# Editing an antibody Fv against a Lactobacillaceae acetyltransferase

Target acetyltransferase (residues written without a prefix): MKIISTRSLNSTIYQDSLKIRQKVFVQEQHVPNDLEIDEHENDCCYYVLYNEKLPLATARTYVTSDGGWHIQRVAVLQPYRQQGYARQVLKYIEQQALKQQIPYLVLGAQDQAQGFYLKLGFKVNGPQYLDAGIKHHEMIKSLPK

Starting Fv (heavy chain H: and light chain L:, each numbered sequentially): VH: DVQLKQSGPGLVQPSQSLSITCTVSGFSLTNYDVHWVRQSPGKGLEWLGVINPGGKTNYNAAFISRLTISKDNSKSQVFFKMNSLQANDTGIYYCGREHISVGMDYWGQGTSVTVSS VL: DIQMTQTTSSLSASLGDRVTISCRASQDINNFLNWYQQKPDGTVKLLIYYASRLYSGVPSRFSGSGSGTDYSLTISNLEQEDIATYFCQQDLYLPWTFGGGTKLEIK

Co-folded model of the target and the binder:
């Protein structure tokens, strides 16, 4: 298993990330295409987990206004779910954030996924909200300096 | 060796249904999407729909009212059924495997369908 | 839906020629552009994916280029077996959409 990242929209890493997002969010979950590709596309770092040459899982990050990283678009292809691949991607992002002295990680979690993020050291941060009709909470993980 | 082999009738009466079976080998239907594409003289290549590893389908909006794609993973078979055929449905119908990083890398041999008046 | 346009529907060339086939998308497709070859017997093969990547087993005389909305397929040193119809296709969004095809013939 190998995780590769890019900030370049010309990279095959970005192509693989976007294809996973299309399969999971658009085709499986019916997110409209114009909401899936958004205004942050050029502002993110994209992460893809590979088994040899096969892309299996992805996430992206962008820098928040006060210097943290917002994690978004966490997805695993359906045949490869529940095998720890999302956890591997998130741990890799945390390691990269620690190396760059990023003060925190933040994300919007579906309430049904809260336990997964709690085990990774995130804490609920703020009130419940709806996104595409699904209950969410913002979750944050402070990182040591 | 990856193969997709198609079967089904070649001549169909107007208003009848078309059924094609795509039997795959060399890969598992639990790991790959299978797409259906047709080629007609008037419209060239048209994407019709897809079935994913979990059995979820997406259809071209123009065909969604009369098209059903299903599969049997244990038999390595994908089933294509289109109802209410008209003359302009005449063409060659293909199944094909999608490889996520590459596109449709293996195509079936095609099923020639003629809708006679 | 994304329209894919191949303005040249038919193209005549001689053996050994270098030919270029153009394809335009109605919007940016981020290099999610594939090229397929359809032989006269109906057999379809993938040649190029992600705009410029040569698929395994495809002769190196085939190459792809372009970005954004404008793409092309180049065949160098044309051979008899290259007589076919060539289709571009975007695979970023469903429905997948194909160009109208460019039929390559011998003079």
């Amino acid at each position: 298993m190998k995780i590769i990242s890019t900030r370049s929209l010309n990279s095959t890493i970005y192509q693989d990330s976007l294809k996973i997002r299309q399969k999971v969010f658009v085709q499986e979950q019916h997110v409209p295409n114009d909401l899936e590709i958004d205004e942050h596309e050029n502002d993110c770092c994209y992460y893809v987990l590979y088994n040899e040459k096969l892309p299996l899982a992805t996430a992206r990050t962008y820098v928040t206004s006060d210097g943290g990283w917002h994690i978004q678009r966490v997805a695993v292809l359906q045949p490869y779910r529940q095998q720890g691949y999302a956890r591997q991607v998130l741990k890799y992002i945390e390691q990269q954030a620690l190396k760059q002295q990023i003060p925190y990680l933040v994300l919007g979690a579906q309430d049904q996924a809260q336990g997964f993020y709690l085990k990774l050291g995130f804490k609920v941060n703020g009130p419940q909200y709806l996104d595409a009709g699904i209950k969410h909470h913002e979750m944050i993980k402070s990182l040591p300096k | 060796d990856v193969q997709l082999k198609q079967s089904g009738p070649g001549l169909v009466q107007p208003s009848q249904s078309l059924s094609i079976t795509c039997t795959v080998s060399g890969f598992s239907l639990t790991n790959y999407d299978v797409h259906w594409v047709r080629q007609s003289p008037g419209k060239g290549l048209e994407w019709l729909g897809v079935i994913n590893p979990g059995g979820k389908t997406n259809y071209n909006a123009a065909f969604i009212s009369r098209l059903t794609i299903s599969k049997d993973n244990s038999k390595s078979q994908v089933f294509f059924k289109m109802n209410s055929l008209q003359a302009n449905d005449t063409g060659i119908y293909y199944c094909g495997r999608e490889h996520i990083s590459v596109g449709m890398d293996y195509w079936g041999q095609g099923t020639s369908v003629t809708v006679s008046s | 839906d994304i329209q894919m346009t191949q303005t040249t529907s038919s193209l005549s060339a001689s053996l050994g020629d270098r030919v270029t086939i153009s394809c335009r998308a109605s919007q940016d497709i981020n290099n999610f552009l594939n090229w397929y070859q359809q032989k006269p017997d109906g057999t379809v093969k993938l040649l190029i994916y992600y705009a410029s990547r040569l698929y395994s087993g495809v002769p190196s005389r085939f190459s792809g280029s372009g970005s954004g909305t404008d793409y092309s397929l180049t065949i160098s040193n044309l051979e008899q077996e290259d007589i076919a119809t060539y289709f571009c296709q975007q695979d970023l969004y469903l429905p997948w959409t194909f160009g109208g095809g460019t039929k390559l013939e011998i003079k």

Every structure and binding outcome here comes from computation, and none from measurement.

## Round 1: L:N30R

L:Asn30, in CDR-L1, only grazes Tyr14 and Leu18. Replacing it with arginine is predicted to improve binding, and the variant becomes the running best. L:Arg30 packs against Ile37, so the longer side chain probably helps by reaching surface that asparagine cannot.

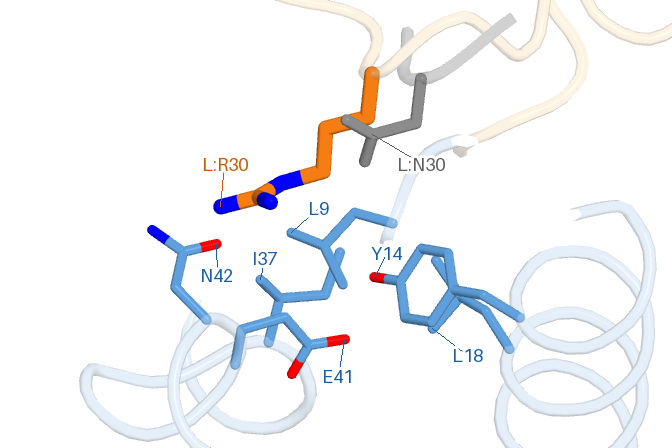
L:N30R near Tyr14, Leu18 and Ile37, with the old side chain gray, the new one orange and target residues blue. These views use one predicted model apiece and draw its polar contacts as dashes; the description keeps to bonds found in a majority of the models.

## Round 2: H:N58T

H:Asn58, in CDR-H2, rests against Gln27. With threonine there, the modelled interface deteriorates and the edit is dropped. H:Thr58 hydrogen-bonds to the Gln27 backbone and packs on His30, but H:Lys56 loses its bond to His30, and H:Ile100 leaves Ile20 and Leu77. Those losses may outweigh the local gains.

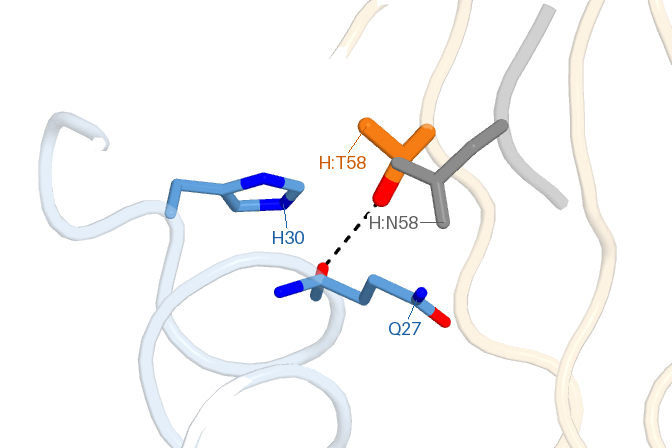
H:N58T beside Gln27 and His30.

## Round 3: H:T30S, H:N58M and L:Y93D

H:Thr30 brushes Pro79, H:Asn58 packs on Gln27, and L:Tyr93 lies against Asn33 and Ile37. These edits are predicted to impair binding severely and are discarded. The variant has no reliable placement on the target, so its contacts cannot be read. Putting a charge against hydrophobic Ile37 is one possible cause.

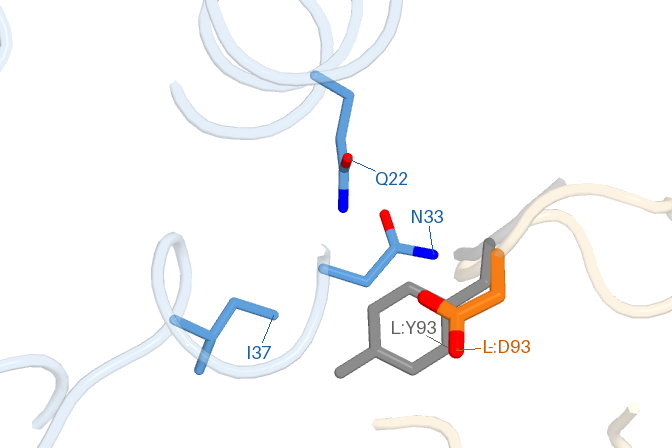
L:Y93D, overlaid on the earlier design's pose, near Gln22, Asn33 and Ile37.

## Round 4: L:L94K

L:Leu94, in CDR-L3, packs against Gln27. Lysine is predicted to impair binding, so leucine stays. L:Lys94 keeps that packing and adds a backbone hydrogen bond to Asn33, while H:Lys56 loses its bond to His30 and H:Ile100 leaves Ile20. The contacts give no clear explanation, though partly burying a charge could be costly.

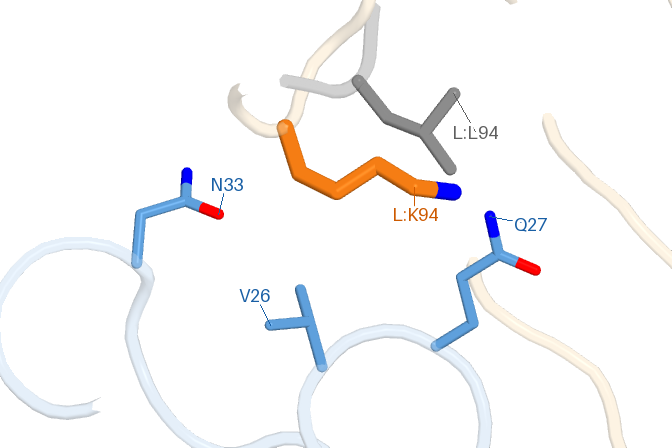
L:L94K with Val26, Gln27 and Asn33.

## Round 5: H:N58R, L:N31K and L:Y50G

H:Asn58 packs on Gln27, and L:Asn31 skims Asn10. L:Tyr50 packs on Gln15 and hydrogen-bonds to the Leu9 backbone. The modelled interface improves, and all three edits are carried forward.

H:Arg58 bonds to the Val26 backbone and packs on His30, while L:Lys31 stays peripheral. The backbone of L:Gly50 bonds to Gln15, and nearby L:Arg53 gains a hydrogen bond to Gln15 and a salt bridge with Asp16. Removing the tyrosine ring may let CDR-L2 settle against this helix, but no edit can take the credit alone.

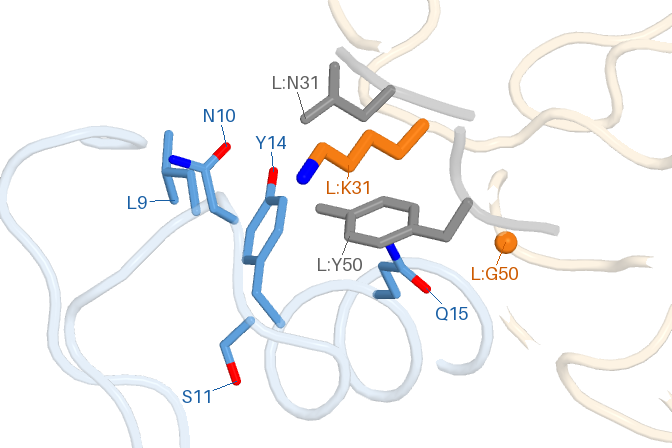
L:Y50G and L:N31K near Leu9, Asn10 and Gln15.

## Round 6: H:N52S

H:Asn52 makes only glancing contact with Glu28. Serine leaves predicted binding about the same and is not adopted. It brushes Gln27, which gains a hydrogen bond from H:Asp33. Either small polar residue seems adequate at this loosely engaged position.

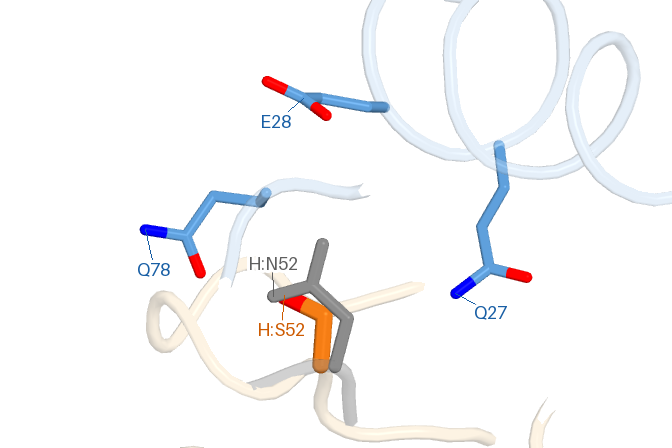
H:N52S near Gln27, Glu28 and Gln78.

## Round 7: H:K56R and H:I100E

H:Lys56 now just grazes Glu28, while H:Ile100, in CDR-H3, packs on Lys23, Leu54 and Leu77. The modelled interface deteriorates sharply, and neither edit is kept. H:Arg56 packs on Glu28 and bonds to its backbone. H:Glu100 loses Lys23 but remains against the leucines. Burying a carboxylate there is the likelier problem, since leucine cannot replace the water it gives up.

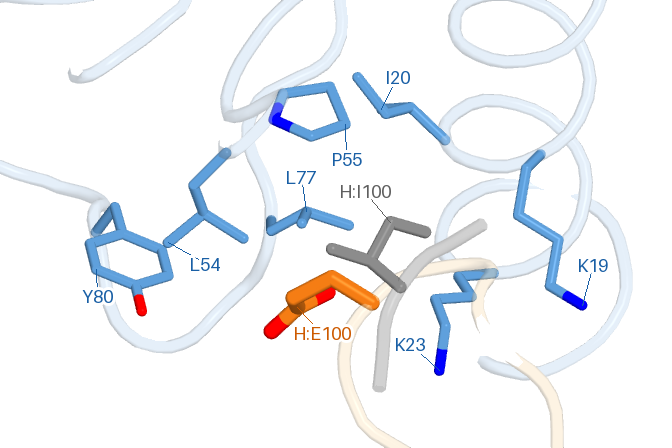
H:I100E among Lys23, Leu54 and Leu77.

## Round 8: H:I100V and L:K31E

H:Ile100 again starts against Lys23, Leu54 and Leu77, and L:Lys31 lightly touches Asn10 and Gln15. The pair is predicted to impair binding and is set aside. H:Val100 packs on Lys19, Ile20, Lys23, Pro55 and Leu77, L:Glu31 stays marginal, and L:Leu92 loses Leu18. The contacts do not show whether the smaller side chain or the charge reversal is responsible.

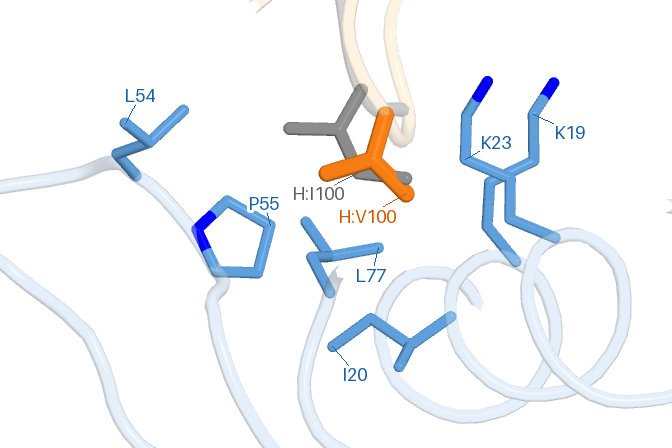
H:I100V with Lys19, Ile20, Lys23, Pro55 and Leu77.

## Round 9: H:N31S and L:K31R

H:Asn31 skims Pro79, as L:Lys31 does Asn10 and Gln15. The modelled interface is essentially unchanged, and the running best stands. Both replacements keep the same faint contacts, as might be expected of conservative edits at the rim.

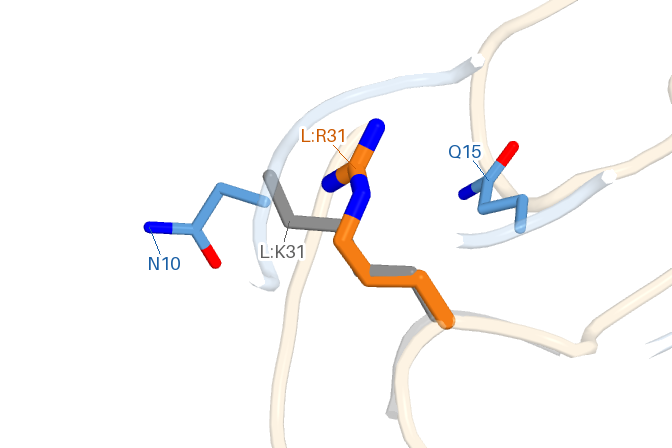
L:K31R beside Asn10 and Gln15.

## Round 10: H:G54V and L:R53N

H:Gly54 hydrogen-bonds to Gln78 through its backbone. L:Arg53 packs on Thr12, bonds to Gln15 and forms a salt bridge with Asp16. Changing both is predicted to impair binding greatly, so both are retained. H:Val54 merely packs on Gln78, L:Asn53 hardly reaches Thr12 or Gln15, and L:Gly50 loses its bond to Gln15. Losing polar anchors on both chains probably explains the drop.

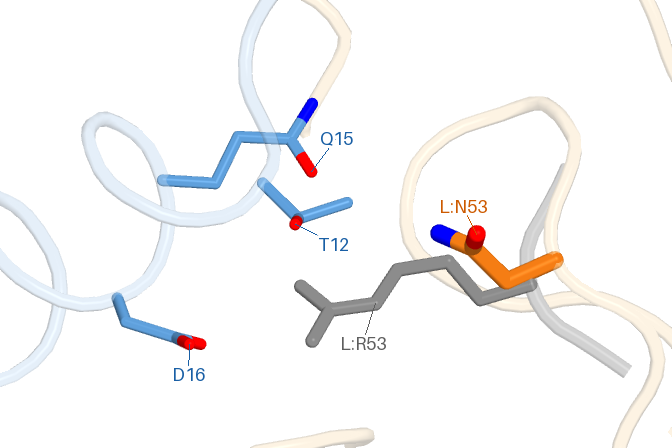
L:R53N facing Thr12, Gln15 and Asp16.

## Round 11: L:R53K and L:W96Y

L:Arg53 engages Thr12, Gln15 and Asp16, whereas L:Trp96 only brushes Lys19. Together the edits are predicted to improve binding, giving a new running best.

L:Lys53 gives up the salt bridge but hydrogen-bonds to Thr12 and Gln15. L:Tyr96 bonds to Lys19 and Gln27, plausibly through the hydroxyl that tryptophan lacks. L:Asp91 also gains a backbone bond to Lys19, although L:Gly50 loses its bond to Gln15. The richer polar network probably helps, but the edits' shares are unknown.

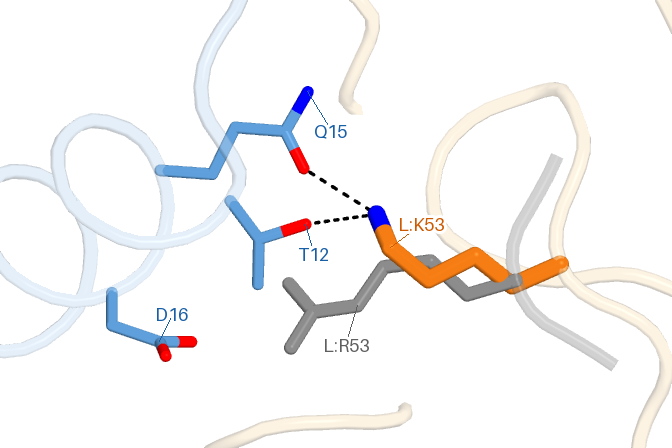
L:R53K facing Thr12, Gln15 and Asp16.

## Round 12: H:I100L and L:R30S

In the running best, H:Ile100 packs on Lys19, Lys23, Pro55 and Leu77, and L:Arg30 hydrogen-bonds to Tyr14. The modelled interface deteriorates markedly, and the pair is dropped. H:Leu100 keeps Pro55 and Leu77 but loses both lysines, suggesting that branching matters as well as hydrophobicity. L:Ser30 loses the bond to Tyr14, consistent with the value of reach in round 1.

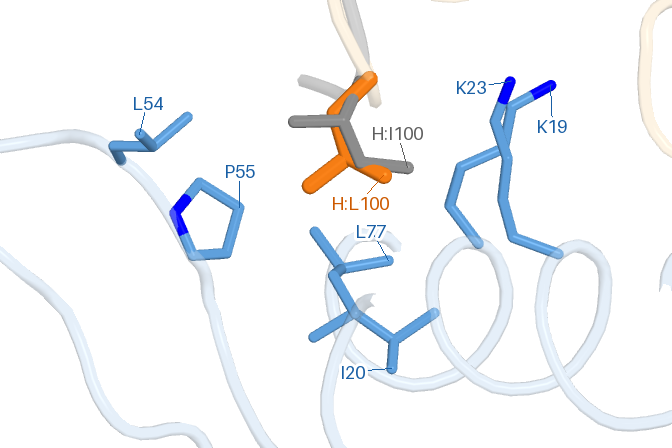
H:I100L among Lys19, Lys23, Pro55 and Leu77.

## Round 13: L:K53E and L:Y96N

L:Lys53 bonds to Thr12 and Gln15, and L:Tyr96 to Lys19 and Gln27. These replacements are predicted to impair binding and go no further. L:Glu53 only skims Thr12, and L:Asn96 has no stable contact with the target. Asparagine is probably too short, while glutamate may be repelled by nearby Asp16.

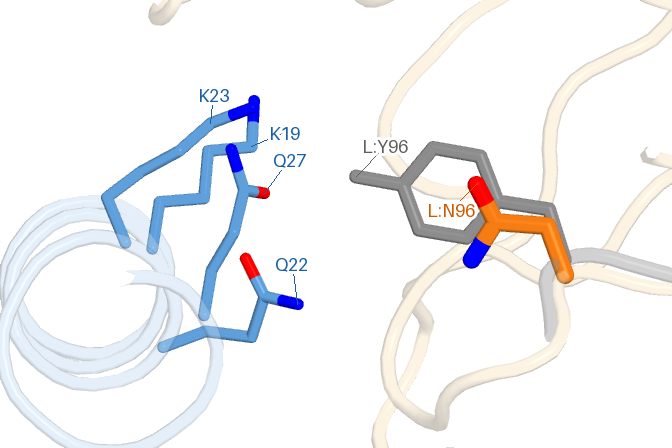
L:Y96N near Lys19 and Gln27.

## Round 14: H:P53A and L:F32I

H:Pro53 rests on Pro79, and L:Phe32 covers Gln15, Leu18 and Lys19. Predicted binding holds roughly level, leaving the running best in place. H:Ala53 still packs on Pro79. L:Ile32 keeps Gln15 and Lys19 but loses Leu18, which L:Arg30 picks up, perhaps compensating for the missing ring.

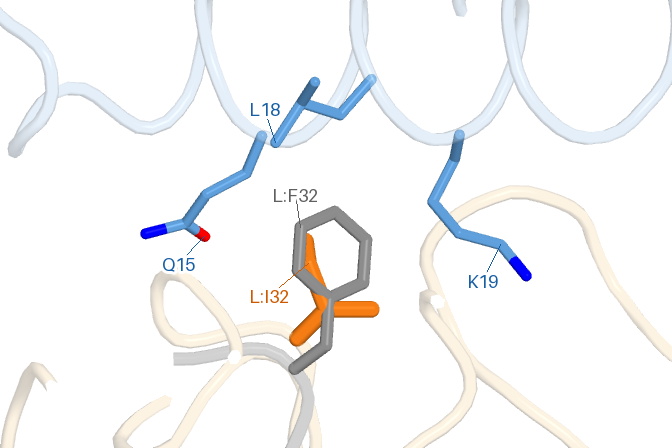
L:F32I against Gln15, Leu18 and Lys19.

## Round 15: L:Y93L

L:Tyr93 spans Asn33 and Ile37. With leucine in its place the modelled interface deteriorates, so tyrosine remains. L:Leu93 reaches only Asn33, and L:Tyr96 loses its bond to Gln27. The broad ring seems to cover this surface better and may also steady CDR-L3.

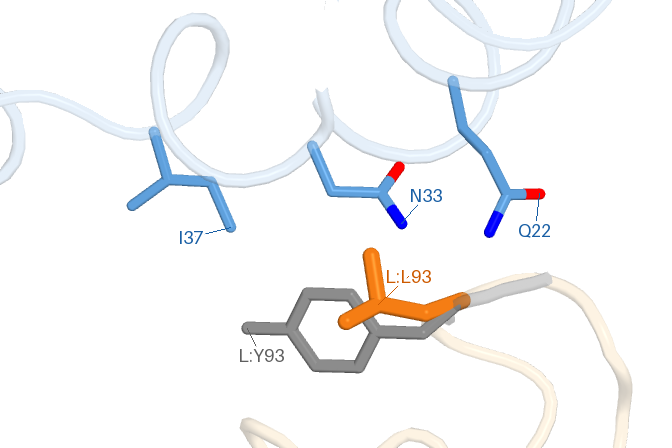
L:Y93L near Gln22, Asn33 and Ile37.

## Round 16: H:I100V, L:D91G and L:L94A

H:Ile100 packs on Lys19, Lys23, Pro55 and Leu77. L:Asp91 holds Lys19 with a salt bridge and a backbone hydrogen bond, and L:Leu94 packs on Gln27. Shrinking all three is predicted to impair binding heavily, and none of the edits is kept.

H:Val100 loses Lys19, L:Gly91 barely reaches it, and L:Ala94 has no lasting target contact. H:Arg58 and L:Lys53 lose hydrogen bonds too. The weakened hold on Lys19 is a likely contributor.

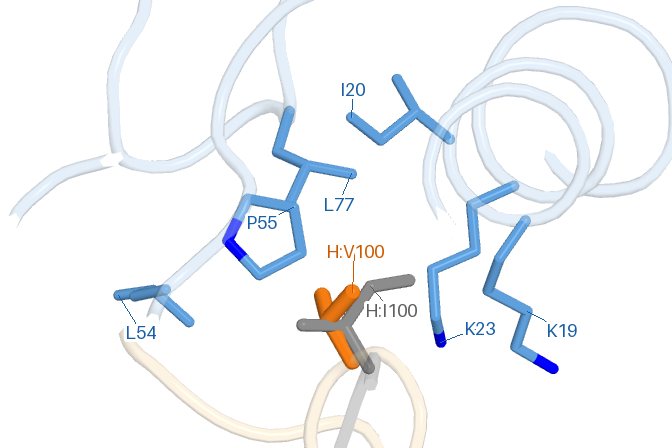
H:I100V beside Lys19, Lys23, Pro55 and Leu77.

## Round 17: H:T30Y and H:I100W

H:Thr30 grazes Pro79, while H:Ile100 sits against Lys19, Lys23, Pro55 and Leu77. The modelled interface deteriorates, and the running best is unchanged. H:Tyr30 stays peripheral. H:Trp100 packs on Leu54, Leu77 and Tyr80, away from the lysines, and L:Asp91 loses its backbone bond to Lys19. The indole may be too bulky for the space isoleucine fills.

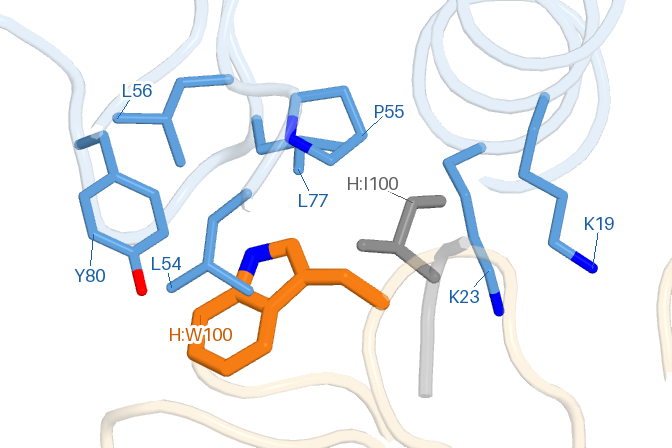
H:I100W with Lys19, Lys23, Leu54, Leu77 and Tyr80.

## The final design

The best design overall comes from round 11 and carries H:N58R, L:N30R, L:N31K, L:Y50G, L:R53K and L:W96Y. Its interface is modelled with confidence, and it is predicted to bind far better than the starting Fv.

Final sequence: VH: DVQLKQSGPGLVQPSQSLSITCTVSGFSLTNYDVHWVRQSPGKGLEWLGVINPGGKTRYNAAFISRLTISKDNSKSQVFFKMNSLQANDTGIYYCGREHISVGMDYWGQGTSVTVSS VL: DIQMTQTTSSLSASLGDRVTISCRASQDIRKFLNWYQQKPDGTVKLLIYGASKLYSGVPSRFSGSGSGTDYSLTISNLEQEDIATYFCQQDLYLPYTFGGGTKLEIK

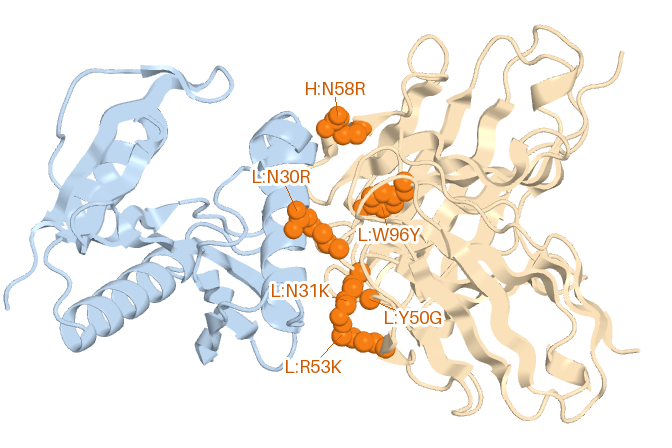
The final complex, with the target pale blue, the binder pale orange and side chains that differ from the start as orange spheres.

## What this target wants

The predictions favor acidic partners for the target's central lysines: H:Glu98 for both, H:Asp33 for Lys23 and L:Asp91 for Lys19. Beside them, they favor a medium-sized, branched hydrophobe at H:100 that reaches Pro55 and Leu77. Every variant replacing this isoleucine fares worse, though each carries other edits too.

Around that core, the models prefer long hydrogen-bonding side chains: L:Arg30 toward Tyr14, L:Lys53 toward Thr12 and Gln15, L:Tyr96 toward Lys19 and Gln27, and H:Arg58 toward the backbone of Val26 and Gln27. Of these, only L:Arg30 is tested alone. L:Tyr93 is favored over leucine against Asn33 and Ile37, and L:Leu94 over lysine against Gln27. H:31, H:52, H:53, L:31 and L:32 appear to tolerate modest changes.

The predictions argue against charge or extra bulk at H:100, a short or acidic residue at L:53, and trimming the CDR-L3 side chains that hold Lys19, Gln27 and Ile37.